# Tuning an antibody Fv against a Mycena Mug135-like protein

The target was a Mug135-like C-terminal domain-containing protein from Mycena, possibly represented here by a single domain. The binding site ran along its N-terminal tail and the following helical stretch, and took in a loop further along the chain.

Target sequence: MSQVPPPWFQAWDQNSFQPLVAKVDTLAARMENGHRATGHQFPFAIVPFRDGSDPTAAPHALPALHTTDDIRQLTEAQSTQYCTNYGIVQQGDLVNRRRLIARHIGYARAL

Starting antibody: VH: QVQLQQPGTDLVKPGASVKLSCKASGYLYSGGSIHWVKQRPGQGLEWIGNIYERLGFINQNEKFKNKATLTVDKSSSTAYMHLSSLTSEDSAVYYCAIKILNNQYWGQGTTLTVSS VL: DIVMTQSQKFMSTSVGDRVSVTCKASQNVGNFLAWYQQKPGQSPKALIYSATNRASGVPDRFTGSGSGTDFTLTISDVQSEDLTEYFCEQGLSSTNTFGGGTKLEIK

Predicted structure:
């Protein structure tokens, strides 16, 4: 049932709760992915970007990363967009960017 | 980016009720709040209320207490605003907006016309 | 309810100028203040959140300042597309409220 929140709730939600929820959501998706091997039998869950957006939806329209093969197929532009929106600051070539993205979404092994 | 889809127009008779929809997509975040805003032609913005989907909390402008009821259907990612006992004063554009983390995204608005 | 007052309903400016839109809250709202742009026939677009932070995709020429009760949206190097309406909104209390709006017009 709906409830009226306390008067302080809007401030607390904006400053504390929403950031906490974002971290929990990301951690939960990453943890599940760590148990899914290469993603071929049980596809990787999509890990949200830091702003809460879906990488596969417009305007990003990036390929879904359901398997390690999907990660290996990222282009220069796609890997750069994934790194930027995930906050991956590592400089490197395409192969390195793909490995960092795999690690970020919870893939537990070497790509 | 986050997208909020609202029907463009709705025409209803005085005394009836209407359920306006706002379908959200393009985000995976499980928090945030969904706001409803009224704007009559040539006038400013009037906040109706918001709903915090995760906790089920609703804040509502007292002016709309007996006019508007806010709900959300999590399975379809659709927010609803039910407007009852419609009069010509309810003719307006109704916007939904979602506030996710530090970002805000607005629907295109539904133009509601209450006419006999 | 917290009343948000934009004292100037209309402001005249020229392309290339610097203009400041003000917003005053009837009570202290901390930094829980947002600025919106609205073009005719369109939905509002968020420009500033938390009083001073530019929303994603908003040009650098838009700057928010202030806290508590007195807030300012400053537009440097005004462009023709900026000649439209601006609203402030407080989101601290249990009932959000908007300012009455300020329309920027060509001088």

All structures and effects on binding described here were computed, not measured. Residues are numbered sequentially along each chain, without an antibody numbering scheme. A script chose the swaps, and each trial was compared with the parent, the best design up to that point.

## Trial 1

Isoleucine went in place of light-chain Asn96, a CDR-L3 residue that hydrogen-bonded to the target's Gln10. The predicted effect was negative. Isoleucine lay against Gln10 but could not bond with it, and heavy-chain Asn50 and Tyr52 lost their bonds to it too. This glutamine probably needs polar partners.

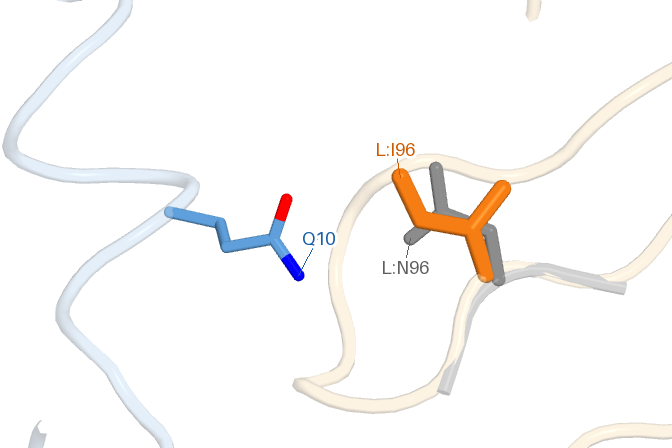
Isoleucine in place of light-chain Asn96 beside Gln10, with the old side chain gray, the new one orange and the target blue. Dashes in these pictures mark polar contacts in a single prediction; the text follows the consensus of the predictions, so the two can differ.

## Trial 2

The heavy chain took proline in place of Tyr29, aspartate in place of Asn59 and glutamine in place of Tyr105. Tyr29 had touched the target's Gln18, Val21, Ala22 and Gly52, Asn59 had met Pro5, and Tyr105 had no lasting contact.

The variant underperformed badly in silico and could not be placed reliably. Proline lacks an amide hydrogen and may have disrupted the backbone bond to target Gly52, though no swap was isolated.

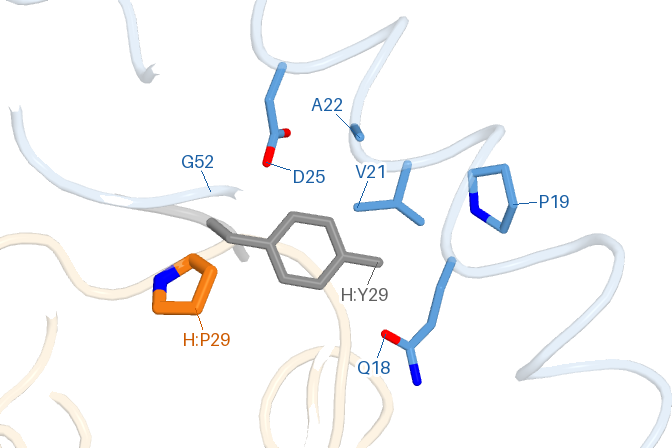
Proline in place of heavy-chain Tyr29, overlaid on the parent's pose near target Gln18, Val21, Ala22 and Gly52.

## Trial 3

Arginine went in place of heavy-chain Ser30, which hydrogen-bonded from CDR-H1 to the target's Asp25. The predicted effect was positive, and this design became the parent. Arginine held no steady contact, however, and heavy-chain Tyr52 lost its bond to Gln10. The contacts did not explain the gain, although longer-range attraction to Asp25 is conceivable.

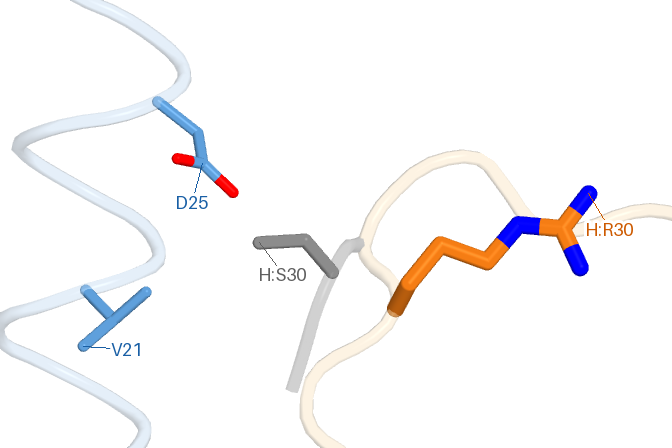
Arginine in place of heavy-chain Ser30, with target Val21 and Asp25.

## Trial 4

The heavy chain received isoleucine in place of Tyr29, threonine in place of Gly31 and phenylalanine in place of Tyr52. Tyr29 had spanned the target's helix and Gly52, Gly31 had grazed Asp13 and Gln18, and Tyr52 had rested on Phe9 and Asp13.

The combination outperformed the parent in silico, and all three swaps were carried forward. Ile29 fitted against target Ala22, Asp25 and Pro48 and kept the backbone bond to Gly52. Thr31 covered Gln18 and Val21, bonding to Gln18 through its backbone, while Phe52 added contact with Gln10. The compact side chains plausibly shared the helix surface better than one tyrosine had, but credit belongs to the set.

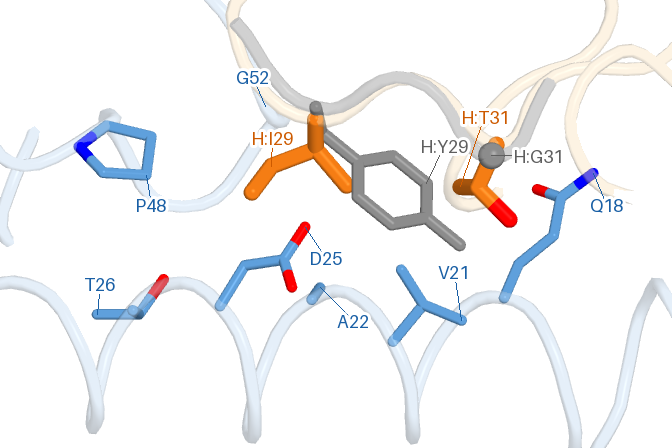
Isoleucine and threonine in place of heavy-chain Tyr29 and Gly31, with target Gln18, Val21, Ala22, Asp25 and Pro48.

## Trial 5

Serine went in place of heavy-chain Leu28, glycine in place of Phe52 and phenylalanine in place of Leu101. Leu28 had lain on the target's Ile46, Pro48 and Asp54, Phe52 on Phe9, Gln10 and Asp13, and Leu101 on Gln18, Ala22 and Asp51.

The predicted effect was strongly negative, with no dependable pose. Stripping two hydrophobic contacts while enlarging a third was probably too disruptive.

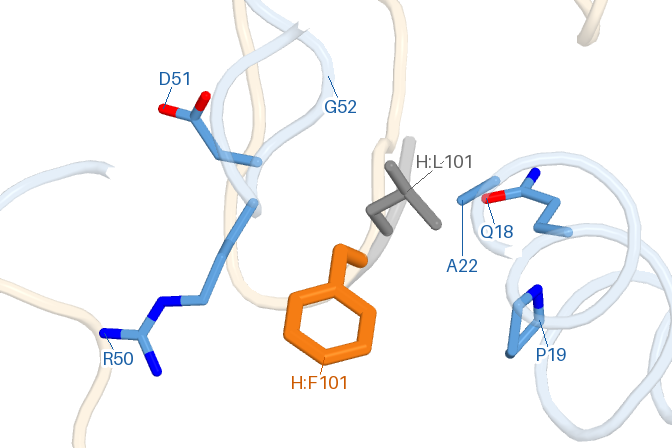
Phenylalanine in place of heavy-chain Leu101, overlaid on the parent's pose near target Gln18, Ala22 and Asp51.

## Trial 6

Phenylalanine went in place of heavy-chain Tyr27, which only brushed the target's Gly52, Ser53 and Asp54. This version underperformed in silico. Phe27 made no lasting contact, and although contacts appeared elsewhere, neighbouring Gly26 and Leu28 lost their backbone bonds to the target loop. The tyrosine hydroxyl may help position CDR-H1.

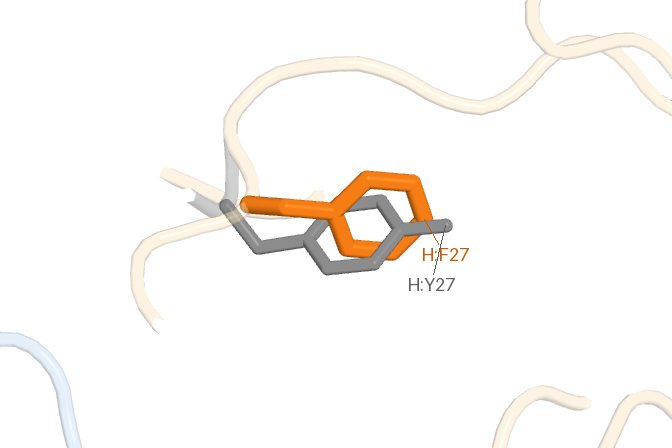
Phenylalanine in place of heavy-chain Tyr27, with the parent overlaid on the new pose and no target residue close enough to draw.

## Trial 7

Tryptophan went in place of the same lightly touching heavy-chain Tyr27. Here the predicted effect was strongly negative. Tryptophan just reached target Gly52, while heavy-chain Thr31 and Lys99 lost their bonds to Gln18. Again the position seemed to act indirectly, with the larger ring perhaps distorting CDR-H1.

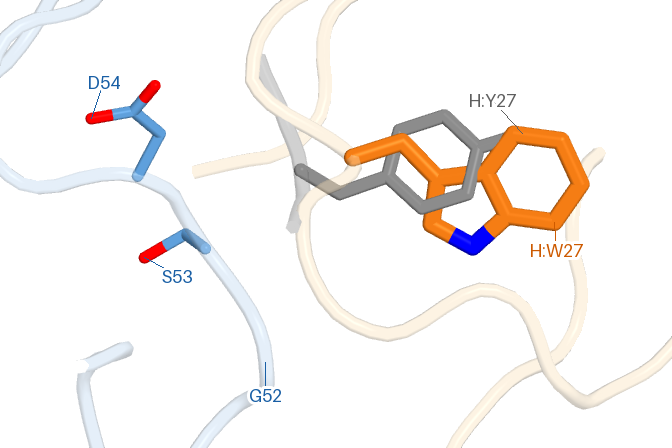
Tryptophan in place of heavy-chain Tyr27, with target Gly52, Ser53 and Asp54.

## Trial 8

This trial put histidine in place of heavy-chain Asn50, arginine in place of heavy-chain Tyr105 and threonine in place of light-chain Ser93. Asn50 and Ser93 had hydrogen-bonded to the target's Gln10, Ser93 also to Pro7, and Tyr105 had skimmed Asp51.

In silico the variant underperformed by a wide margin, and its position was uncertain. Crowding around Gln10 is one possible cause.

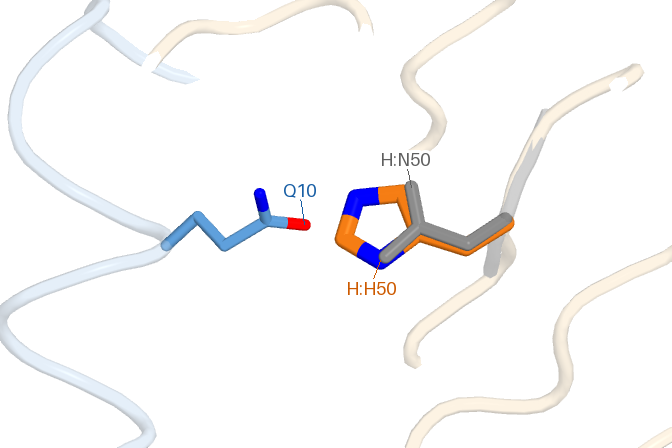
Histidine in place of heavy-chain Asn50, overlaid on the parent's pose beside target Gln10.

## Trial 9

Threonine went in place of heavy-chain Asn103, a CDR-H3 residue in faint contact with the target's Asp51. The predicted effect was negative. Threonine had no steady partner, and heavy-chain Thr31 and Lys99 lost their bonds to Gln18. Asparagine may support the loop's shape.

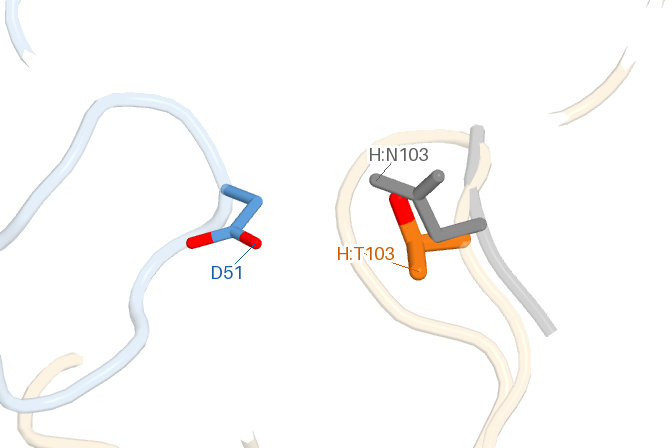
Threonine in place of heavy-chain Asn103, with target Asp51.

## Trial 10

Isoleucine went in place of heavy-chain Leu101, which lay against the target's Gln18, Ala22 and Asp51 and bonded to Gln18 through its backbone. The design underperformed severely in silico. The pose shifted, leaving Ile101 on Gln18 and Pro19 without that bond, and heavy-chain Leu28 left Ile46. A new salt bridge from heavy-chain Arg30 to Asp25 did not compensate. Because these side chains are isomers, shape probably mattered more than hydrophobicity.

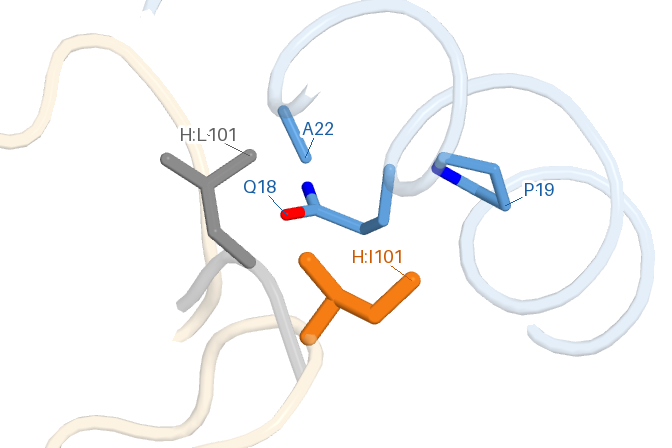
Isoleucine in place of heavy-chain Leu101, with the parent overlaid on the new pose near target Gln18, Pro19 and Ala22.

## Trial 11

The swaps were isoleucine in place of heavy-chain Leu55, lysine in place of light-chain Phe32 and tyrosine in place of light-chain Ser94. Leu55 had met the target's Phe9 and Phe17, Phe32 had covered Ala11, Gln14 and Asn15, and Ser94 had grazed Pro7.

A large negative effect was predicted, and no trustworthy pose emerged. Losing a flat ring against the helix may have contributed, as may either other swap.

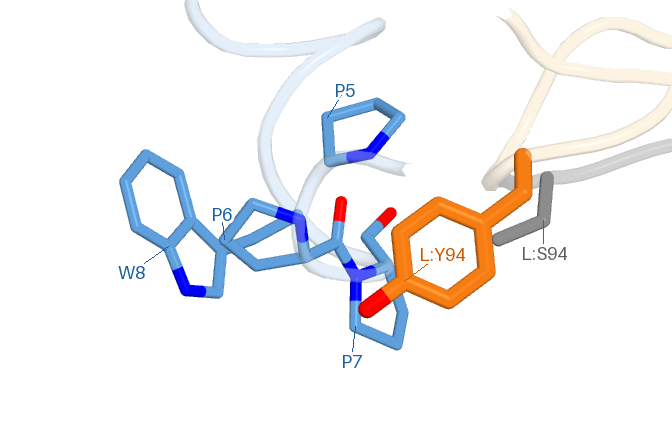
Tyrosine in place of light-chain Ser94, overlaid on the parent's pose near target Pro5, Pro6, Pro7 and Trp8.

## Trial 12

Leucine went in place of heavy-chain Phe57, which sat in CDR-H2 against the target's Gln3, Pro5 and Phe9. It underperformed in silico. Leucine reached the same residues, but bonds to Gln18 and Pro7 were lost elsewhere. An aromatic ring probably suits this proline and phenylalanine surface better.

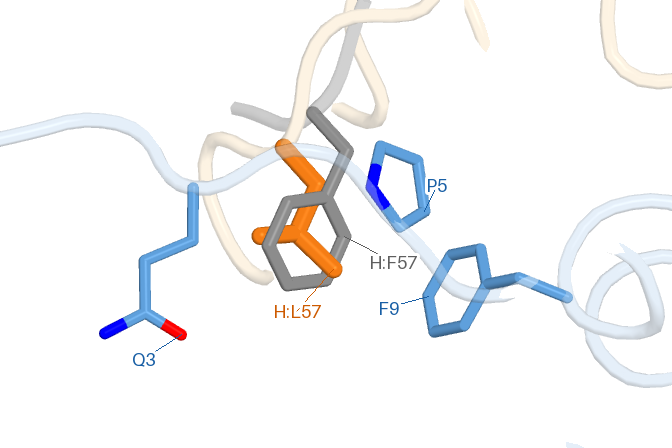
Leucine in place of heavy-chain Phe57, with target Gln3, Pro5 and Phe9.

## Trial 13

Arginine went in place of heavy-chain Tyr27, tyrosine in place of heavy-chain Asn103 and isoleucine in place of light-chain Ser93. The first two had lightly touched the target's loop, while Ser93 had bonded to Pro7 and Gln10.

The predicted effect was sharply negative. Tyr103 engaged target Asp51, Ser53, Ala58 and Pro59, but the pose moved and CDR-H1 lost contacts with Ile46 and Asp54. Arg27 found no partner, and Ile93 kept only the Gln10 bond. The new contacts apparently could not offset those lost.

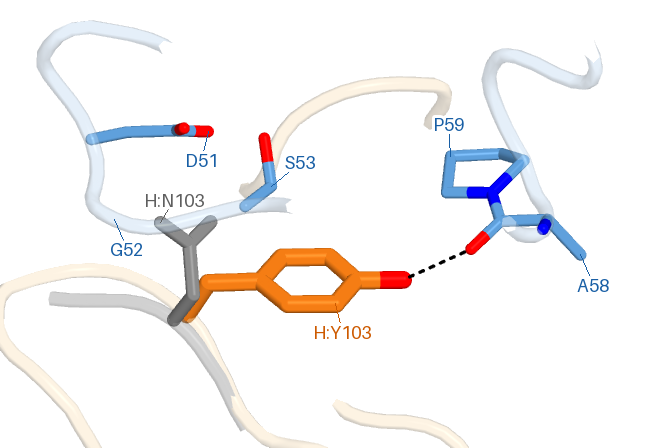
Tyrosine in place of heavy-chain Asn103, with the parent overlaid on the new pose near target Asp51, Ser53, Ala58 and Pro59.

## Trial 14

This variant carried serine in place of heavy-chain Asn50, threonine in place of heavy-chain Gly56 and proline in place of light-chain Phe32. Asn50 had bonded to the target's Gln10, Gly56 had brushed Met1 and Gln3, and Phe32 had covered Ala11, Gln14 and Asn15.

It underperformed heavily in silico. None of the new residues held a steady contact, and CDR-H1 lost bonds to Gly52 and Gln18. Serine and proline were probably too short to reach the helix.

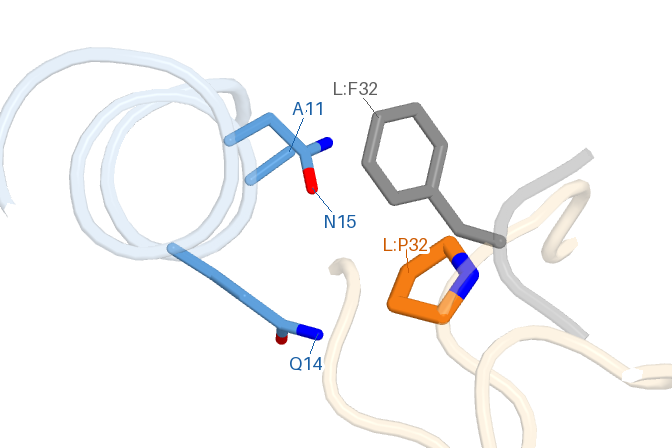
Proline in place of light-chain Phe32, with target Ala11, Gln14 and Asn15.

## Trial 15

Aspartate went in place of heavy-chain Gly56, valine in place of heavy-chain Ile58 and glutamate in place of light-chain Ser93. Gly56 had skimmed the target's tail, Ile58 had held Ser2 and Gln3, and Ser93 had bonded to Pro7 and Gln10.

The predicted effect was neutral, so the parent stayed. Asp56 and Val58 both touched Ser2 and paired with the Gln3 backbone, and Glu93 kept the Gln10 bond, while bonds to Pro7 and Gln18 disappeared. Backbone contacts may tolerate varied side chains, or gains and losses may have cancelled.

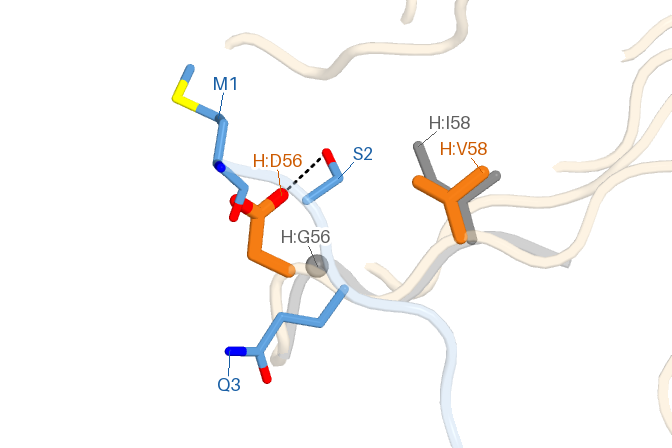
Valine and aspartate in place of heavy-chain Ile58 and Gly56, with target Met1, Ser2 and Gln3.

## Trial 16

Valine went in place of heavy-chain Ile29, tryptophan in place of light-chain Leu92 and serine in place of light-chain Asn96. Ile29 had bridged the target's helix and loop, Leu92 had grazed Pro7, Gln10 and Ala11, and Asn96 had bonded to Gln10.

The trio underperformed in silico. Val29 traded target Asp25 for Val21, and Trp92 scarcely reached Pro7. Ser96 still bonded to Gln10, but heavy-chain Asn50 and light-chain Gly91 no longer did, suggesting that the whole polar network mattered.

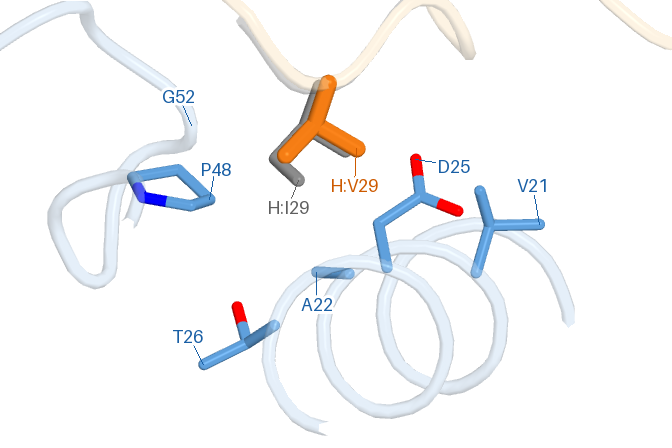
Valine in place of heavy-chain Ile29, with target Val21, Ala22, Asp25, Pro48 and Gly52.

## Trial 17

The heavy chain took valine in place of Leu28, asparagine in place of Gly32 and methionine in place of Phe57. Leu28 had lain on the target's Ile46, Pro48 and Asp54, Gly32 had brushed Gln18, and Phe57 had met Gln3, Pro5 and Phe9.

The predicted effect was negative and large. Val28 kept its partners, Asn32 added nothing and Met57 lost Gln3, while bonds to Gly52, Gln18 and Pro7 broke elsewhere. Replacing glycine may have strained CDR-H1, but the swaps could not be separated.

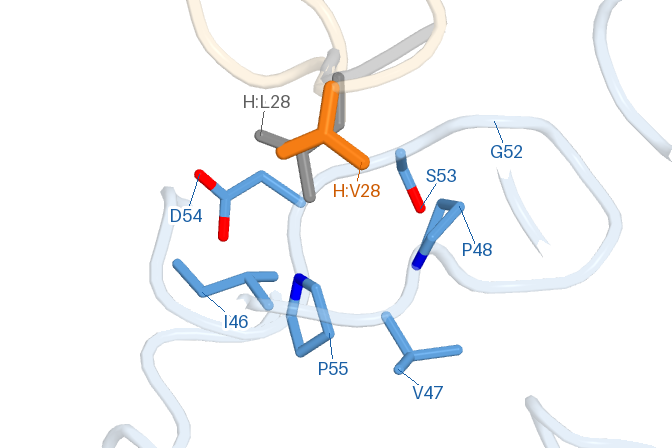
Valine in place of heavy-chain Leu28, with target Ile46, Pro48, Gly52 and Asp54.

## Trial 18

Histidine went in place of heavy-chain Arg54, which rested on the target's Phe17 and formed a salt bridge with Asp25. This swap underperformed in silico. Histidine kept Phe17 but lost the salt bridge, probably because it is shorter and mostly uncharged.

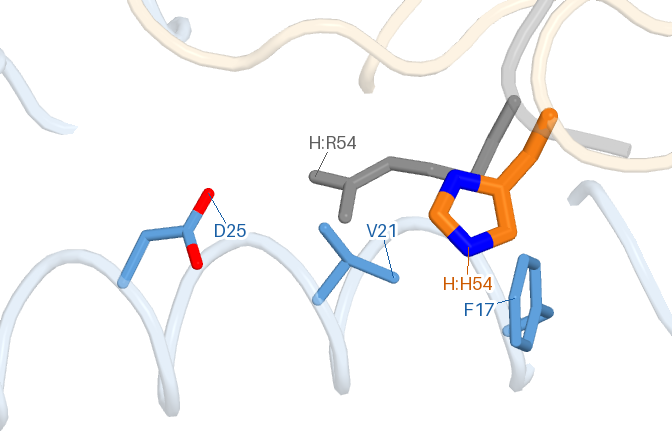
Histidine in place of heavy-chain Arg54, with target Phe17, Val21 and Asp25.

## The resulting design

The best design came from trial 4 and carried heavy-chain Ile29, Arg30, Thr31 and Phe52. It far outperformed the starting antibody in silico, with moderate confidence in the predicted interface.

Final antibody: VH: QVQLQQPGTDLVKPGASVKLSCKASGYLIRTGSIHWVKQRPGQGLEWIGNIFERLGFINQNEKFKNKATLTVDKSSSTAYMHLSSLTSEDSAVYYCAIKILNNQYWGQGTTLTVSS VL: DIVMTQSQKFMSTSVGDRVSVTCKASQNVGNFLAWYQQKPGQSPKALIYSATNRASGVPDRFTGSGSGTDFTLTISDVQSEDLTEYFCEQGLSSTNTFGGGTKLEIK

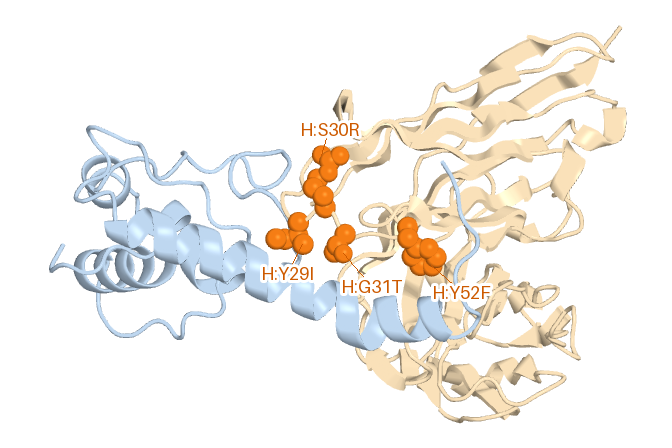
The final complex, with the target pale blue, the antibody pale orange and side chains that differ from the start as orange spheres.

## What this target wants

The predictions favor polar partners for the target's Gln10, supplied by heavy-chain Asn50 and light-chain Asn96 with backbone help from CDR-L3. Around the target's Pro5, Phe9 and Phe17 they favor hydrophobic cover from heavy-chain Phe52, Leu55 and especially an aromatic residue at position 57. Target Asp25 suits a long, positive side chain such as heavy-chain Arg54. Where helix and loop meet, the favored arrangement is heavy-chain Leu28, Ile29, Thr31 and Leu101, with backbone bonds to target Gly52 and Gln18.

The predictions argue against replacing heavy-chain Tyr27 or Asn103 despite their faint contacts, and against isoleucine at heavy-chain 101 or light-chain 96. Light-chain Phe32 also seems worth keeping, though it was only changed alongside other swaps.